Engineer: The target is single-stranded DNA-binding protein, with this sequence: MAGDTVITVVGNLTADPELRFTPSGVAVANFTVASTPRAFDKATGEWKDGEPLFLRCNVWKSAAENVAESLTKGTRVIVTGRLQQRSYEKDGEKLTSYELTVDEIGPSLRYATAKVNKVSRSSGGNTTATDDPWGGKPASSGGGFADEPPF

The starting design is a 68-residue minibinder: GEEEEEEEIEEAEAELRSYAKALGPEMQAYLDKLMKAIKADPKIKTPGQVWDAGNTPFWDYYEKNYAQ

Backbone model:
Amino acid sequence: MAGDTVITVVGNLTADPELRFTPSGVAVANFTVASTPRAFDKATGEWKDGEPLFLRCNVWKSAAENVAESLTKGTRVIVTGRLQQRSYEKDGEKLTSYELTVDEIGPSLRYATAKVNKVSRSSGGNTTATDDPWGGKPASSGGGFADEPPF
Amino acid sequence: GEEEEEEEIEEAEAELRSYAKALGPEMQAYLDKLMKAIKADPKIKTPGQVWDAGNTPFWDYYEKNYAQ
């Protein structure tokens, strides 16, 4: 929506993502990111930690499945999304919570390495016979990779 | 090399301590015990090993005691 508050958060998953599917089959994953902002303190010449942020996140569709498959509790991540405030009632009190609808997420490589697999990767991928890129391509096309030796 | 690795280890511990500080004395005590065990383990040497050995059990403990 126009006017969305877009933020970027770098932090850690506090638990494994929880993957769920709607009745229509749409995936959603939920997780919480813990983040401690740091600010430069001019008086001391040092970086100081601010108050930690614990931010609930949701991500939808194929990205949700990728998140659940790729990220686990404690994984350090970089997340960009749209911040939303929600109001609800508990024990007669009005309460406010914040949730981030994720647009992009990836692992932080500050303390780890990562291996990137294509969405239909071999370990969990289904390469049905109909998905063979060779099966549908004209043999007369000499320009494309599918029509040439691997290089 | 070794100086950069020591700095990265210190930064990783400091990050976990920032979370533990916000979560309270039980999490702080757990992190103290966890870091003591990590520093005593001769198989844990690199920043990545320290992070993995500390970060996962830390959030595991949090999940069991504070989640939801």

How does it sit on the target?

Analyst: The predictions give it no reliable placement. All structures and binding effects here are computed estimates that experiments would have to confirm.

Engineer: With W59L, in the binder's third helix, does it become less sticky?

Analyst: Yes, it is predicted to be less sticky. Leucine offers less surface than tryptophan, which may matter, but neither version is placed well enough to identify a lost contact.

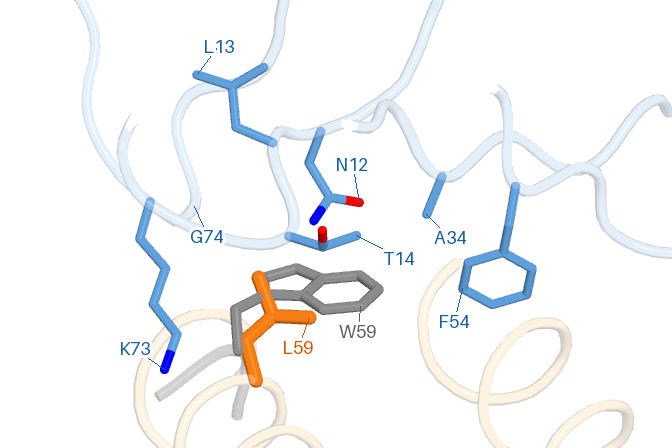
W59L is shown with target T14, A34, F54 and K73, the old side chain gray, the new one orange and the target's residues blue. These views use one predicted model apiece and draw its polar contacts as dashes; the discussion ignores those that don't recur across predictions.

Engineer: Gain, loss or no change from E63Q, on the same helix?

Analyst: Essentially no predicted change. Glutamine removes the charge while keeping the length, and the placement remains uncertain.

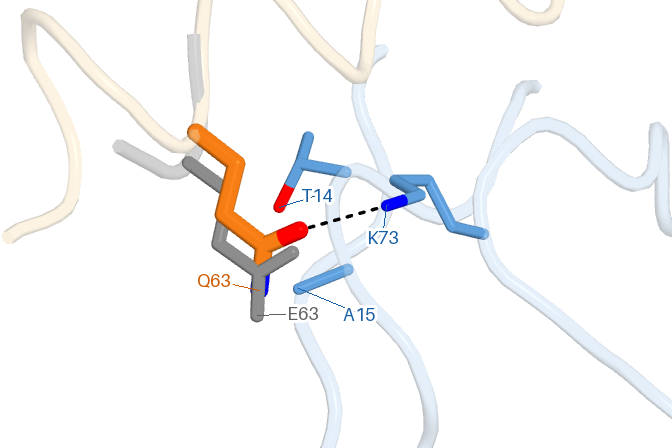
E63Q is shown with target T14, A15 and K73.

Engineer: Does A12W+E63Y leave affinity intact?

Analyst: No, predicted affinity drops. The first and third helices each gain a bulky aromatic, but there are no dependable contacts to explain the loss, and neither substitution can be blamed alone.

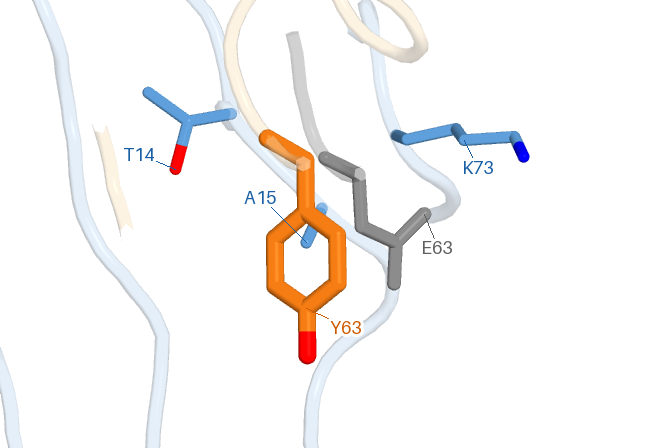
E63Y is shown with target T14, A15 and K73.

Engineer: Does binding rise after L23F, in the first helix?

Analyst: No, modelled binding stays about flat. The new ring rests against target F54, but that aromatic contact brings no clear benefit.

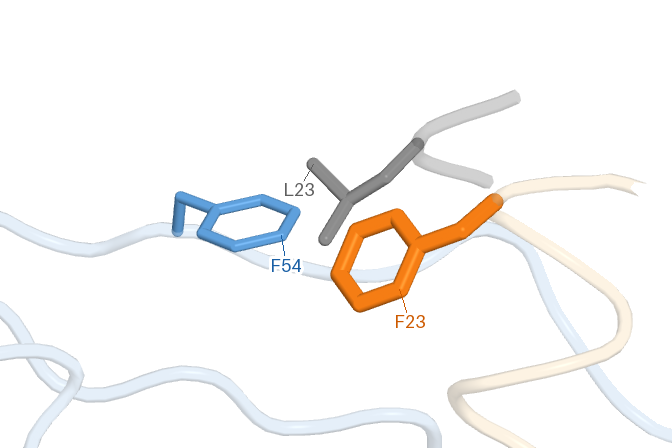
L23F is shown with target F54.

Engineer: Does S18A, also in the first helix, make the binder less sticky?

Analyst: No, it is expected to be about equally sticky. Removing serine's hydroxyl leaves the binding position unresolved.

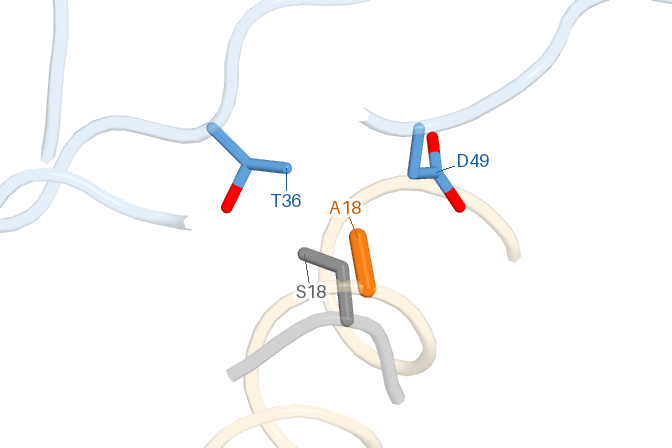
S18A is shown with target T36 and D49.

Engineer: Gain, loss or no change from W59G+Y62G?

Analyst: A predicted loss. The third helix gives up two aromatic side chains for glycines, which tend to loosen helices. Lost surface or lost rigidity could be responsible, though no reliable contacts settle it.

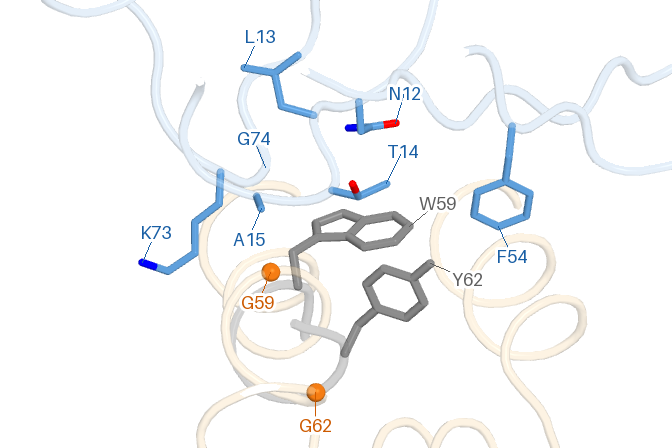
W59G+Y62G is shown with target T14, A15, F54 and K73.

Engineer: Is affinity intact after E8Q+Y62H?

Analyst: Yes, computed affinity is about the same. The first helix loses a charge and the third takes a smaller ring, with the binder still not clearly placed.

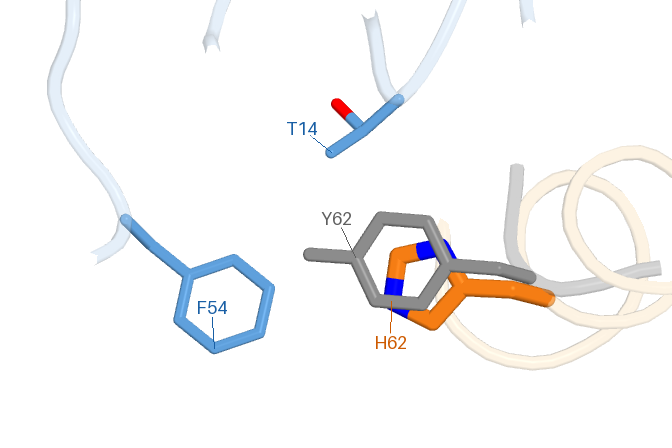
Y62H is shown with target T14 and F54.

Engineer: Does binding rise with E11L?

Analyst: No, it stays roughly level in the prediction. Trading an acid for a hydrophobic side chain on the first helix yields no definite pose. The starting design remains the parent.

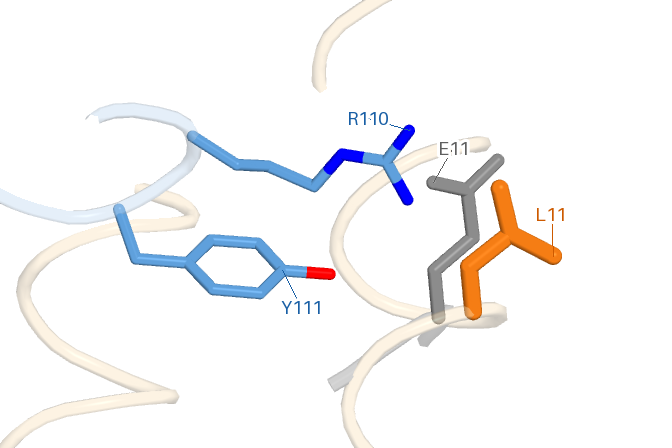
E11L is shown with target R110 and Y111.

Engineer: Is the S18V+T56V candidate less sticky?

Analyst: No, it is predicted to be stickier, and it becomes the parent. The binder now has a defined position: V18 nestles against target T36, D49 and P52, while V56, in the third helix, only grazes target K73. Valine's branched hydrocarbon plausibly fits that loop surface better than serine or alanine, but the two substitutions arrive together and share the credit.

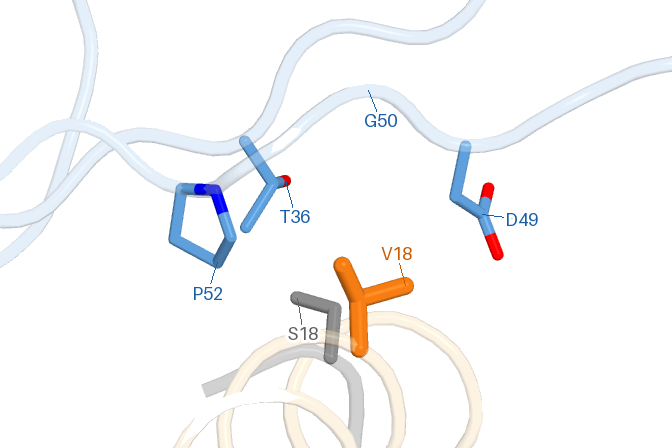
S18V is shown with target T36, D49, G50 and P52.

Engineer: Gain, loss or no change from adding E11N?

Analyst: A modelled loss. Either side chain only brushes target Y111. Elsewhere, binder E15 gains a hydrogen bond to Y111, while binder Y19 loses one to the backbone of target T36. The cost may therefore be indirect, since the local contact does not explain it.

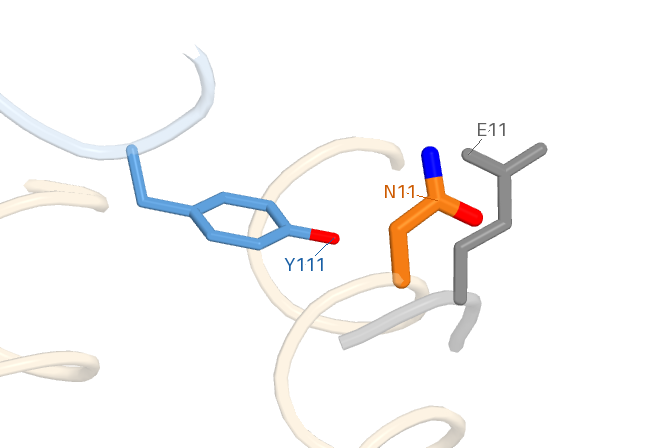
E11N is shown with target Y111.

Engineer: Does A12L+E63D preserve affinity?

Analyst: No, predicted affinity falls. Binder A12 lies against target Y111, whereas L12 finds no steady partner. The shorter D63 keeps the salt bridge to target K73 but loses contact with target A15. Binder W51 and W59 also lose their packing against target N12 and K73, respectively, although binder E15 gains a hydrogen bond to N12. Poorer packing seems the likely cause, from either substitution or both.

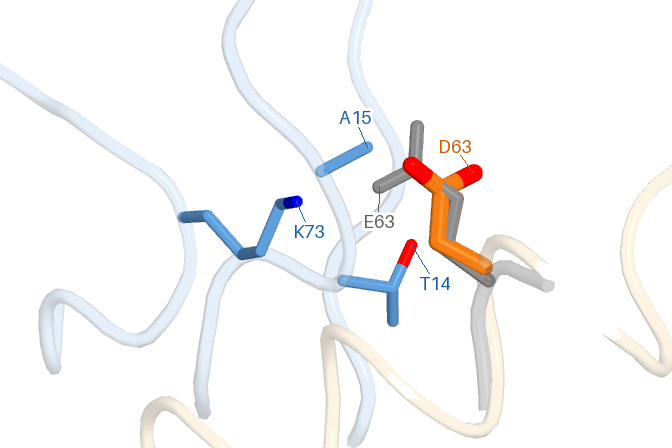
E63D is shown with target T14, A15 and K73.

Engineer: Does binding rise after W51H, in the third helix?

Analyst: Yes, predicted binding rises sharply, and this candidate becomes the parent. Tryptophan leans on target N12 and Y111; histidine keeps the Y111 contact and hydrogen-bonds to N12. Binder N55 also switches its hydrogen bond from the backbone of target G74 to N12. A smaller, polar ring seems to suit that asparagine's amide, even though binder Y19 loses its bond to the target's T36 backbone and binder W59 leaves N12.

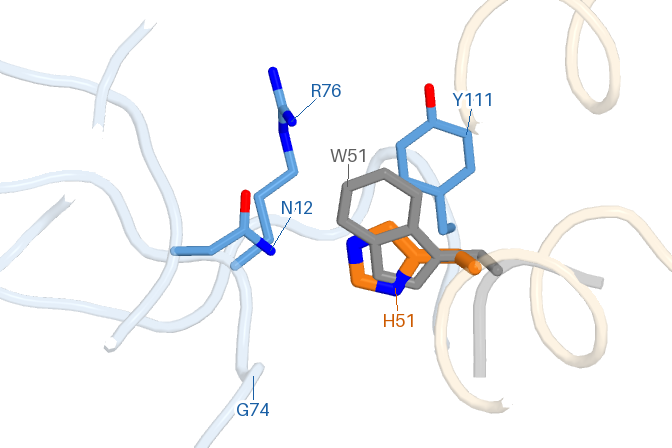
W51H is shown with target N12, G74, R76 and Y111.

Engineer: With N55S, one helical turn along, is the binder less sticky?

Analyst: Yes, the prediction is less sticky. Serine still hydrogen-bonds to target N12, but replaces asparagine's packing against target G74 with a bond to its backbone. The shorter side chain may fill the space less well despite that extra bond.

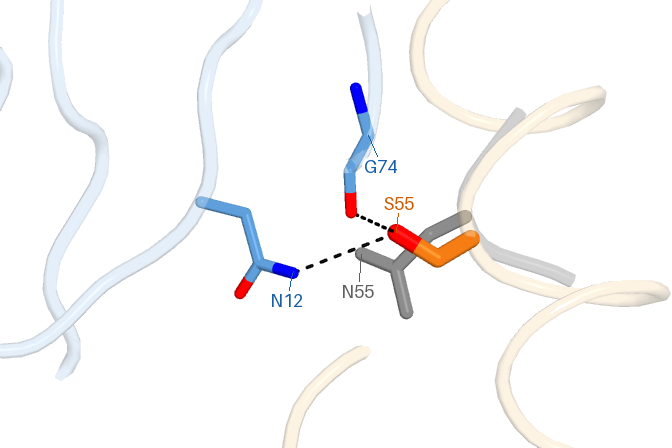
N55S is shown with target N12 and G74.

Engineer: Gain, loss or no change from A12Q+N55D?

Analyst: A large predicted loss. In the parent, A12 touches target Y111 and N55 engages target N12 and G74; this candidate has no reliable placement at all. Aspartate adds a charge and lacks asparagine's hydrogen-bond donor, while glutamine puts a long polar group at a packing site. Either could contribute.

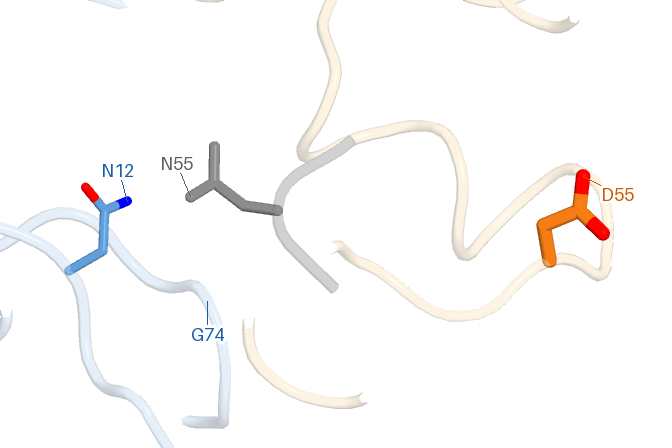
N55D is shown with target N12 and G74, the variant laid onto the earlier design's pose.

Engineer: Does N55I alone leave affinity intact?

Analyst: No, computed affinity drops steeply. Isoleucine still touches target G74, but its side chain cannot hydrogen-bond to target N12. Binder H51 loses its hold on target N12 and Y111, and binder Y62 leaves target F54. New hydrogen bonds from binder E11 to target Y111 and binder Y19 to target T36 do not compensate, suggesting that the polar network around N12 matters more.

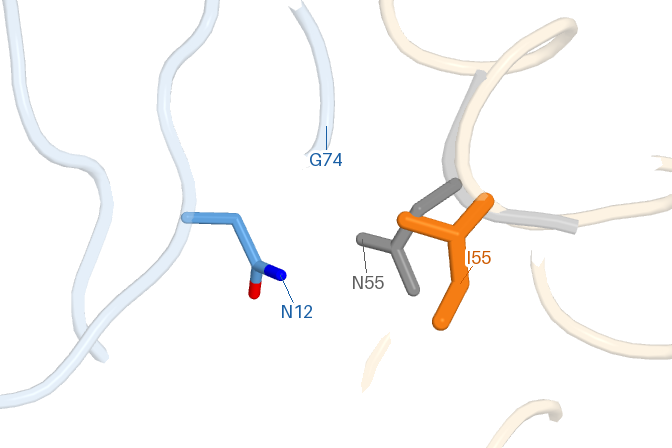
N55I is shown with target N12 and G74.

Engineer: Does binding rise after A12I?

Analyst: Yes, it is predicted to rise, and the substitution is kept. Like alanine, isoleucine sits against target Y111. Binder E8 now joins it there, and binder Y19 regains its hydrogen bond to the target's T36 backbone. Isoleucine may cover the ring better. Shape could matter as well as size, since leucine loses this contact, albeit alongside E63D.

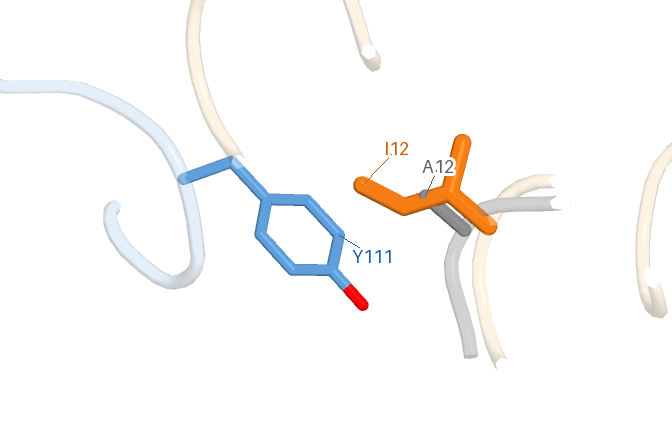
A12I is shown with target Y111.

Engineer: Which design is best overall?

Analyst: The one carrying A12I+S18V+W51H+T56V, which has a confidently modelled interface and is predicted to bind far better than the start. Its sequence is: GEEEEEEEIEEIEAELRVYAKALGPEMQAYLDKLMKAIKADPKIKTPGQVHDAGNVPFWDYYEKNYAQ

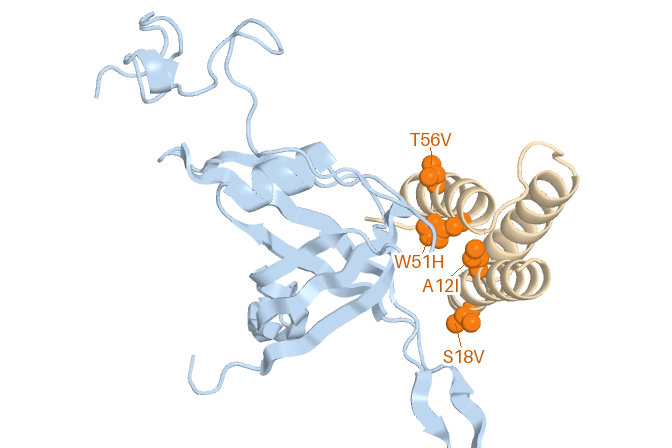
The whole final complex is shown with the target pale blue, the binder pale orange and the side chains that differ from the start as orange spheres.

Engineer: What does this target want from a binder?

Analyst: On the binder's first helix, the predictions favor branched hydrophobic side chains: I12 against target Y111, and V18, whose benefit is seen only together with V56, against target T36 and D49. Binder Y19 hydrogen-bonds to the backbone of target A34, S35 and T36 and lies against P52 and F54, while binder E15 forms a salt bridge with target R76.

On the third helix, they favor neutral hydrogen-bonding partners for target N12, supplied by H51 and N55. The binder's aromatic W59 and Y62 cover target T14 and F54, and its acidic D60 and E63 pair with target K73.

They disfavor serine or isoleucine at binder position 55, leucine at 59 and asparagine at 11. Glycines at 59 and 62, aspartate at 55 or 63, tyrosine at 63, and tryptophan, leucine or glutamine at 12 also look unfavorable, though that evidence comes only from paired substitutions.